Researcher: The target is an (S)-ureidoglycine aminohydrolase cupin domain-containing protein from Actinomycetes, possibly just one domain of it.

Target sequence: MSDRLLSPDVLAHDLAPLTTLGDAEVGLWGMEPGVDHDTEADEVFVVLAGRGTVEFEDGEVVDLAPGVAVRLRAGERTTWTVTERLRKVYVAR

Starting nanobody, numbered sequentially along the chain: QVQLVESGGALVQPGGSLRLSCAASGFTSNRIILRWYRQAPGKEREWVAGMLGSGSFTSYEDSVKGRFTISRDDARNTVYLQMNSLKPEDTAVYYCNVFHSGNYWGQGTQVTVSS

Predicted starting complex, target first:
């Protein structure tokens, strides 16, 4: 596989690093239906597949569906509720 | 603080099997990514396998798929890499890695598959 082509089909892999850009990692991530809590990293992601929500400590709730892009900041506490198997591409540091 | 300690590296014959262990401490999230990487002499470190801390997803680099298995024992905070059908090209230092708000690495463990 050439250095330019990171993946011929990003939906074929549930979880994989793709590349680095400076100190940031670009990769693939997913979550099965369920509820989970985390403290976030500095990240941007775009949803590739699935449905759910992410709720922030200030009460903001973001609906997740294919095409939705979200900015997460390091230290944010979140609650993820996934209703359809979620797949995303991320850029995170 | 996160600490990772690999063990289990050895000299094995082609076709053999080996299980690597990574004692992992200091992390509390199921949303972390647990990974194995390897680095052969003179080459860049390459990703081998990954799983979510929850255990819900696993993924493998194409050259090891079907031969290697990543797994976790939650009770012992240990990540494993089961390596079967080993080949000389699998010779490398293997590193345990945790990805969550940055990368955390172990010291590495040497695997040598004799040719």
């Amino acid at each position: 596989m050439s250095d330019r082509l990171l993946s011929p089909d990003v939906l074929a892999h549930d979880l994989a690093p793709l590349t680095t850009l400076g100190d940031a990692e670009v990769g693939l991530w997913g979550m099965e239906p369920g509820v989970d809590h985390d403290t976030e990293a500095d990240e941007v992601f775009v949803v590739l597949a699935g449905r759910g929500t992410v709720e922030f400590e200030d009460g903001e709730v973001v609906d997740l569906a294919p095409g939705v892009a979200v900015r997460l900041r390091a230290g944010e506490r979140t609650t993820w509720t996934v209703t359809e198997r979620l797949r995303k591409v991320y850029v995170a540091r | 603080q996160v600490q990772l300690v690999e063990s289990g590296g050895a000299l094995v014959q082609p076709g053999g099997s080996l299980r690597l262990s990574c004692a992992a401490s200091g992390f509390t999230s199921n949303r972390i990514i647990l990974r194995w990487y390897r680095q052969a002499p003179g080459k860049e470190r390459e990703w081998v396998a990954g799983m979510l801390g929850s255990g819900s997803f696993t993924s493998y680099e194409d050259s090891v798929k079907g031969r290697f298995t990543i797994s976790r024992d939650d009770a012992r905070n240990t990540v494993y890499l089961q390596m079967n059908s080993l080949k000389p090209e699998d010779t490398a230092v293997y590193y345990c890695n945790v990805f969550h708000s940055g990368n955390y690495w172990g010291q590495g463990t040497q695997v040598t598959v004799s040719s």

Modeller: All structures and changes in binding here are computed predictions, unconfirmed by measurement.

Researcher: Is F57I, in the binder's CDR2, good or bad for binding?

Modeller: Good, by the prediction. F57 lies against the target's D14, G30, M31, E32 and R85. Isoleucine gives up R85, keeps the others and adds L15. A compact, branched hydrophobic side chain may fit beside that loop leucine better than a flat ring. This variant becomes the parent sequence.

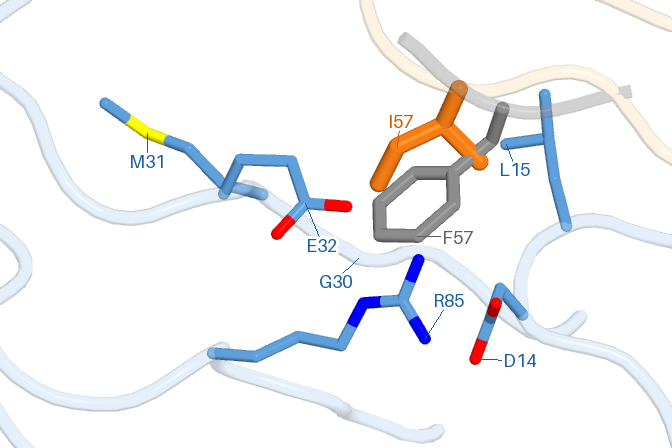
F57I, with the old side chain gray, the new one orange, and the target's D14, L15, G30, M31, E32 and R85 blue. Here and below, any dashes link polar atoms that lie close in one sampled model; only those that persist from model to model count as bonds in the text.

Researcher: Is L52R, also in CDR2, harmful or helpful to the complex?

Modeller: It is predicted to be harmful. L52 rests on the target's L15 and W29. Arginine keeps W29 and forms a salt bridge with D36, but leaves L15. The binder's R31 gains a salt bridge to the target's E43 while losing its packing on W29 and W80. The new charge pairs apparently fail to repay the lost hydrophobic contact, so L52 stays.

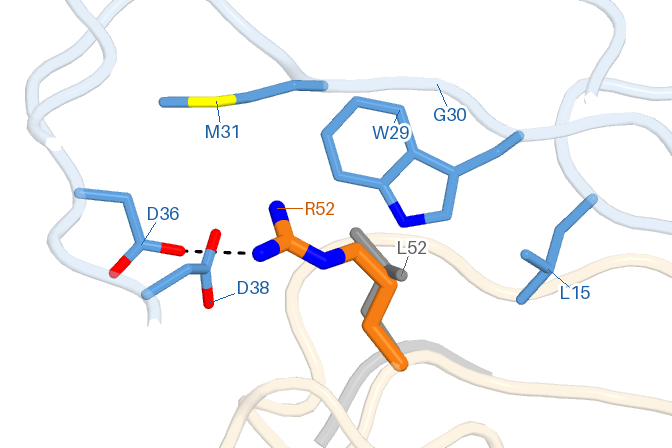
L52R beside the target's L15, W29 and D36.

Researcher: Would S29N in CDR1 and G50H in CDR2, made together, be worth keeping?

Modeller: No, predicted binding declines sharply. In the parent sequence, S29 hydrogen-bonds to the target's D38, and G50 only grazes its L15. The variant has no reliable docked arrangement, so its contacts are unknown. Histidine may be too bulky for glycine's place, or asparagine may spoil the hydrogen bond, but the substitutions cannot be judged separately.

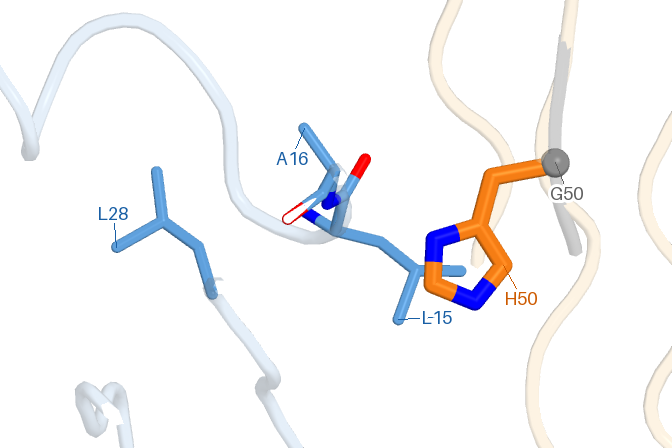
G50H, with the variant laid onto the parent sequence's pose, near the target's L15, A16 and L28.

Researcher: With R35S in CDR1, does the binder become less sticky toward the target?

Modeller: Yes, far less sticky in the model. R35 lies against the target's P17 and forms a salt bridge with E25, both in strands. With serine, the binder cannot be placed with confidence. A short, neutral side chain presumably supplies neither the reach nor the charge needed here.

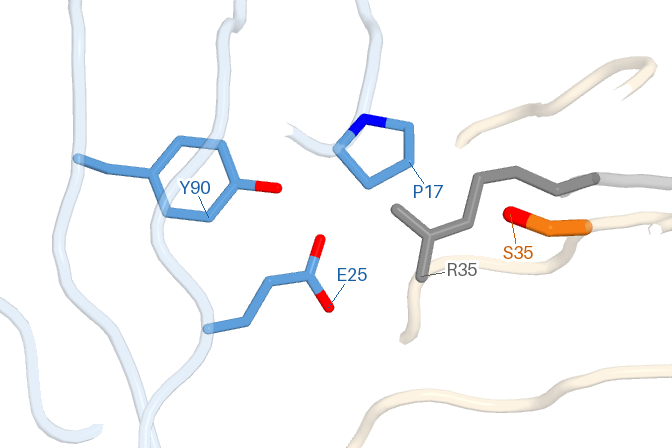
R35S with the target's P17, E25 and Y90.

Researcher: How does R31K in CDR1, combined with the reversal I57F, affect recognition of the target?

Modeller: Predicted recognition suffers. R31 packs against the target's W29, D36, D38 and W80 and forms salt bridges with D38 and E40. Lysine retains all of that except the D36 contact, and avoids arginine's closeness to the target's positive K88. F57 again trades L15 for R85. Since phenylalanine is already the less favored choice there, the decline need not come from lysine. Neither substitution is kept.

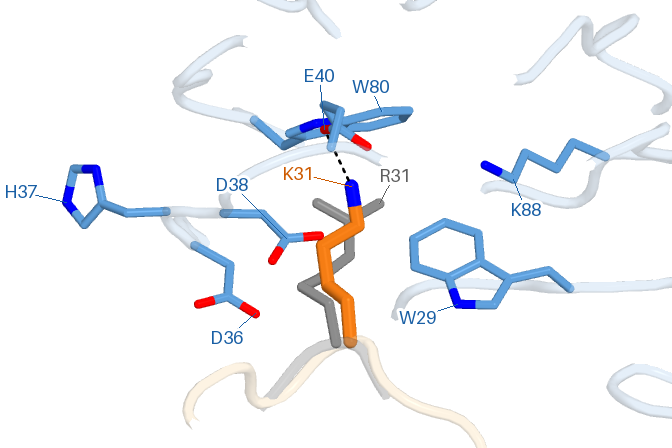
R31K among the target's W29, D36, D38, E40, W80 and K88.

Researcher: Does S101D, in CDR3, improve binding?

Modeller: No, it is predicted to be roughly neutral. Serine only brushes the target's E40, A41 and R93, and aspartate brushes A41 and R93. No salt bridge forms with R93, which may be why the added charge brings nothing. The parent sequence keeps serine.

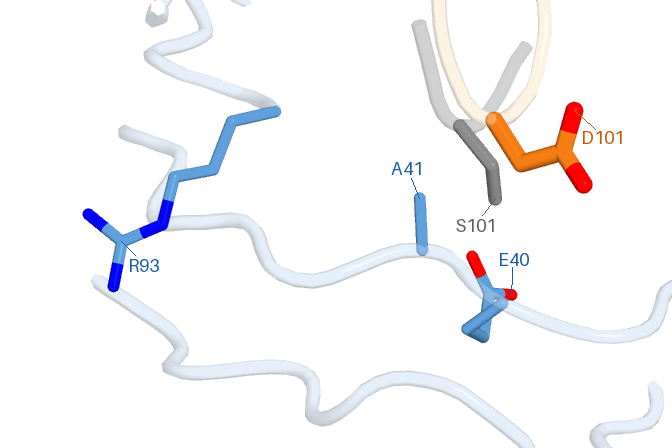
S101D near the target's E40, A41 and R93.

Researcher: Is R35K good or bad for binding?

Modeller: Bad, in the prediction, though less so than serine. Lysine preserves the contact with the target's P17 and the salt bridge to E25. Elsewhere, the binder's R31 gains a backbone hydrogen bond to the target's W29, while the binder's H100 loses its bond to the target's T39 backbone. The local contacts do not explain the decline, but arginine's longer reach and broad charged tip may hold the binder in a better position.

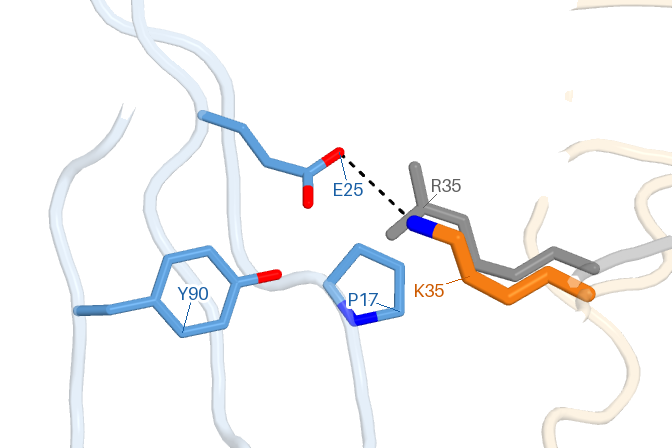
R35K with the target's P17, E25 and Y90.

Researcher: Does M51Y, in CDR2, harm or help the complex?

Modeller: It is expected to harm it greatly. Methionine and tyrosine alike make only marginal contact with the target's L15, and the binder's S54 even gains a hydrogen bond to the target's D36. These contacts do not account for the loss. One possibility is that the larger ring disturbs the nanobody's own packing beneath CDR2.

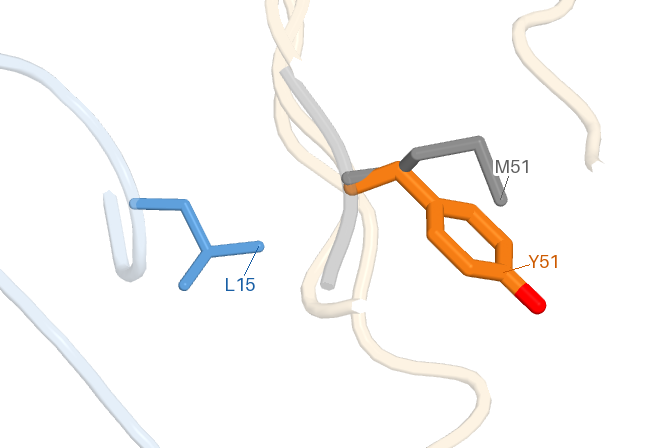
M51Y near the target's L15.

Researcher: Would L52F be worth adopting?

Modeller: No, computed binding falls steeply. Like arginine, phenylalanine keeps the target's W29 but loses L15. Other binder residues lose packing too: R31 against the target's W80, I33 against W29, and I57 against G30. Being hydrophobic seems insufficient here. Both larger replacements disturb their neighbours, suggesting a space suited to leucine's size and shape.

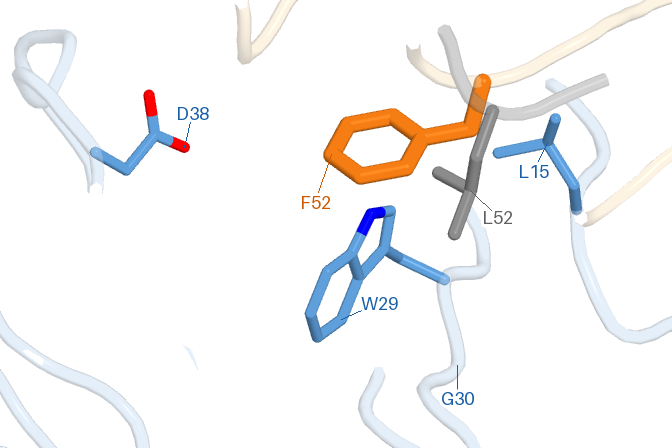
L52F beside the target's L15, W29, G30 and D38.

Researcher: Does N103D, in CDR3, make the binder less sticky?

Modeller: No, it is predicted to be about equally sticky. Asparagine hardly meets the target's E25, whereas aspartate puts a like charge near it, and the binder's R35 loses contact with the target's P17. This position may be peripheral enough to tolerate some repulsion. With no gain, N103 stays.

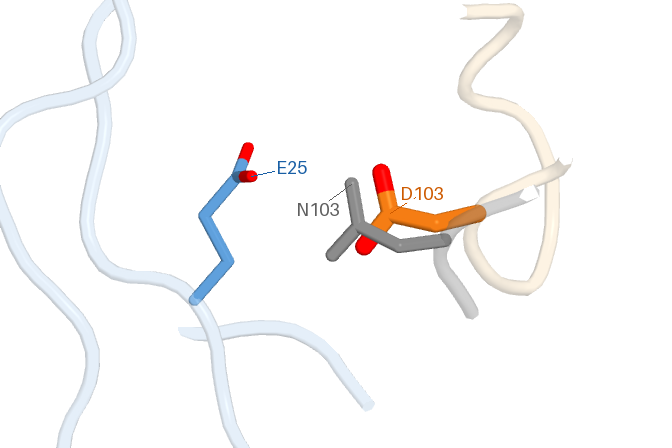
N103D near the target's E25.

Researcher: What does pairing I57T in CDR2 with F99E in CDR3 do to recognition?

Modeller: Modelled recognition suffers badly. T57 keeps the target's D14 and L15 but no longer reaches G30, M31 or E32. F99 lies against the target's E25 and Y90, while glutamate loses Y90 and sits beside the acidic E25. Hydrogen bonds also shift: the binder's R35, D62 and N103 gain them, but S59 and H100 lose theirs to the target's backbone. Reduced hydrophobic packing is a plausible cause, though neither substitution can be singled out.

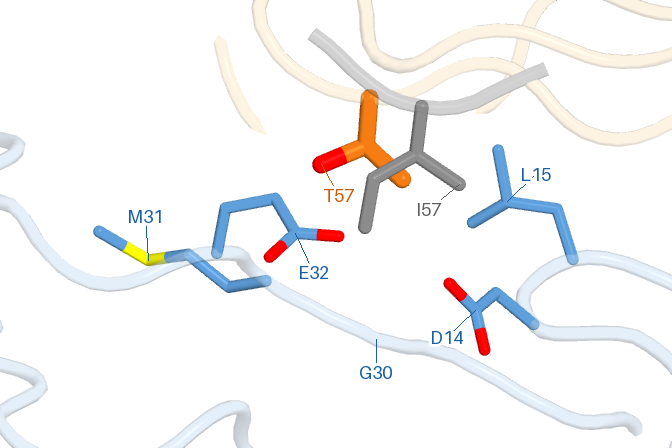
I57T against the target's D14, L15, G30, M31 and E32.

Researcher: Does H100Y, in CDR3, improve binding?

Modeller: No, the prediction is roughly neutral. Histidine hydrogen-bonds to the backbone of the target's T39, which tyrosine merely skims. The binder's N103 gains a hydrogen bond to the target's E25, perhaps compensating. The T39 bond thus looks dispensable in this setting, but tyrosine offers no advantage and is not kept.

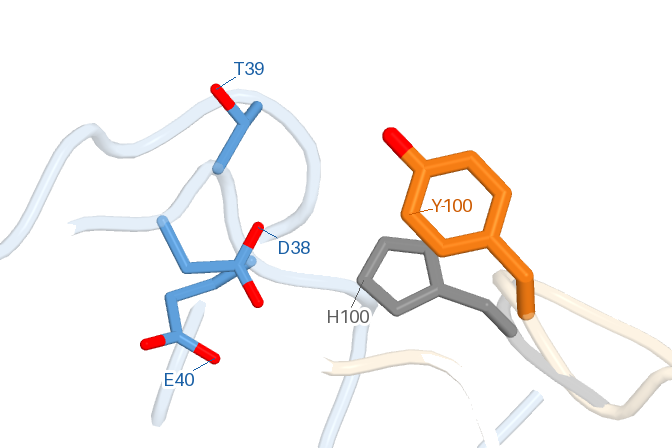
H100Y beside the target's D38, T39 and E40.

Researcher: Is S59I, in CDR2, good or bad for binding?

Modeller: Very bad, by the prediction. S59 both nestles against the target's L15 and hydrogen-bonds to its backbone. The isoleucine variant has no trustworthy bound pose. Its side chain cannot make that bond and is bulkier, so it probably suits this stretch of target loop poorly, despite the hydrophobic leucine nearby.

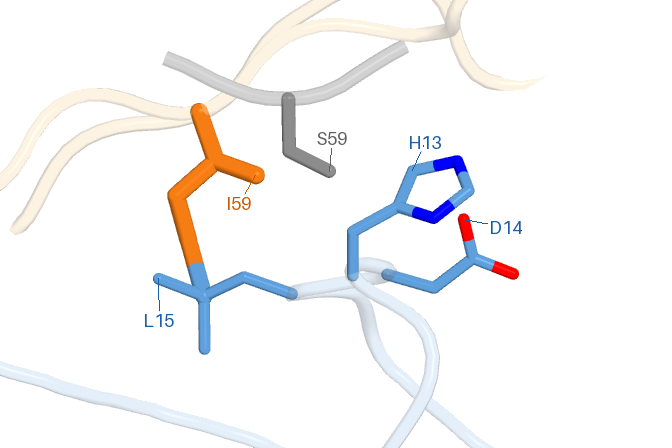
S59I near the target's H13, D14 and L15.

Researcher: Are R31K and S59I together harmful or helpful?

Modeller: Very harmful, in the model. The parent sequence has R31 paired with the target's D38 and E40, and S59 bonded to its L15 backbone, but this variant again cannot be docked convincingly. S59I alone has the same effect, so all we learn about lysine is that it does not rescue the complex.

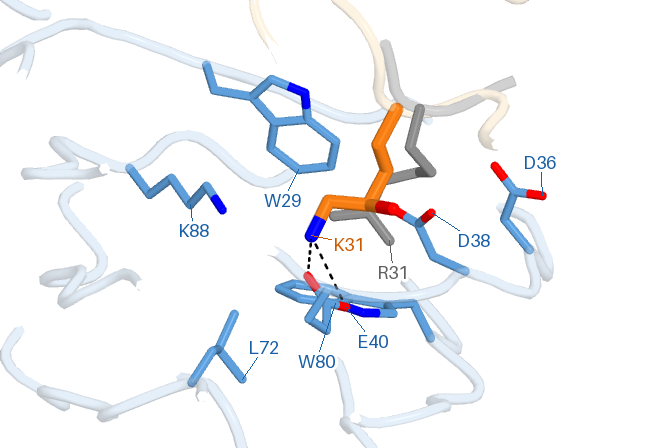
R31K with the target's W29, D36, D38, E40, W80 and K88.

Researcher: Would R31H together with S101G be worth keeping?

Modeller: Yes, predicted binding improves. H31 retains arginine's packing against the target's W29, D36, D38 and W80. It gives up the salt bridges to D38 and E40, but hydrogen-bonds to D38, bonds through its backbone to W29, and removes the like-charge approach to K88. Where S101 makes only glancing contacts, G101 forms a backbone-to-backbone hydrogen bond with the target's R93, perhaps helped by glycine's flexibility. The binder's R35 loses the target's P17. Either substitution could drive the gain, and both enter the parent sequence.

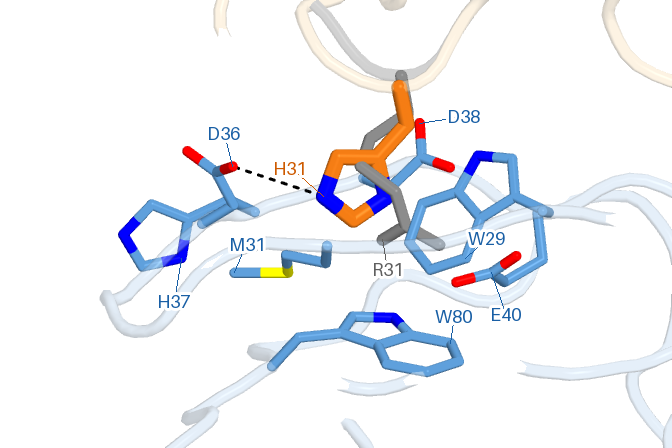
R31H among the target's W29, D36, D38, E40 and W80.

Researcher: With I32A in CDR1, does the binder become less sticky?

Modeller: No, it is predicted to become stickier. Neither isoleucine nor alanine makes lasting contact with the target, so contacts do not explain this. A smaller side chain might let CDR1 settle more comfortably, between the binder's contacting residues H31 and I33. The substitution is kept.

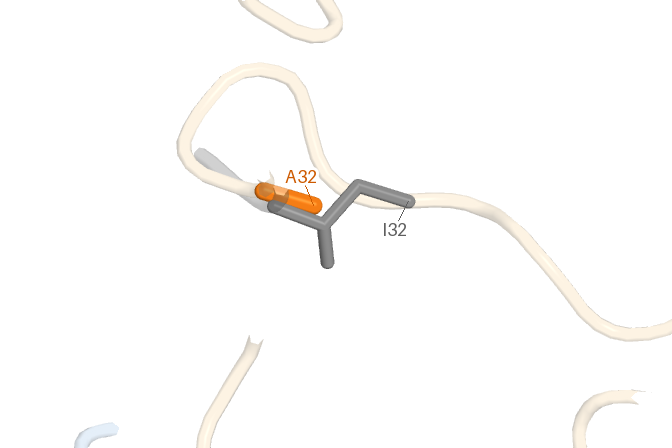
I32A, with no target residue close enough to be drawn.

Researcher: Which design is best overall?

Modeller: The one carrying R31H, I32A, F57I and S101G. It is predicted to bind far better than the starting nanobody, with a confidently modelled interface.

Final sequence: QVQLVESGGALVQPGGSLRLSCAASGFTSNHAILRWYRQAPGKEREWVAGMLGSGSITSYEDSVKGRFTISRDDARNTVYLQMNSLKPEDTAVYYCNVFHGGNYWGQGTQVTVSS

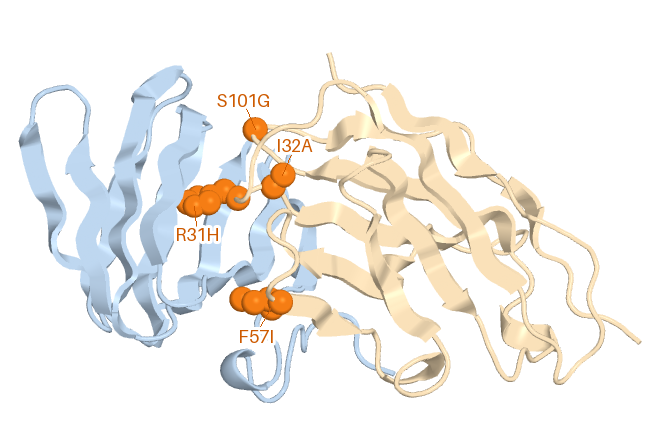
The whole final complex, with the target pale blue, the binder pale orange, and side chains that differ from the start as orange spheres.

Researcher: What does this target want from a binder?

Modeller: The predictions favor closely fitting aliphatic side chains around the target's L15 and W29: the binder's I33 and L52 touch both, and I57 spans L15 and G30 to E32. The binder's aromatic W47, in the framework, covers the target's A16 and P17, while F99 meets E25 and Y90. Of these, only positions 52 and 57 are tested alone.

On the polar side, they favor arginine at binder position 35 facing the target's E25, and a small hydrogen-bonding serine at 59 for the L15 backbone. The target's acidic D36 and D38 take hydrogen bonds from the binder's S29, N30, H31 and H100. Histidine at 31 is favored in combination with glycine at 101, as is alanine at 32.

The predictions argue against larger side chains at binder positions 51, 52 and 59, against serine or even lysine at 35, and against making 57 and 99 polar together. Adding negative charge at 101 or 103 brings no predicted benefit, and new salt bridges appear to be a poor trade for hydrophobic fit.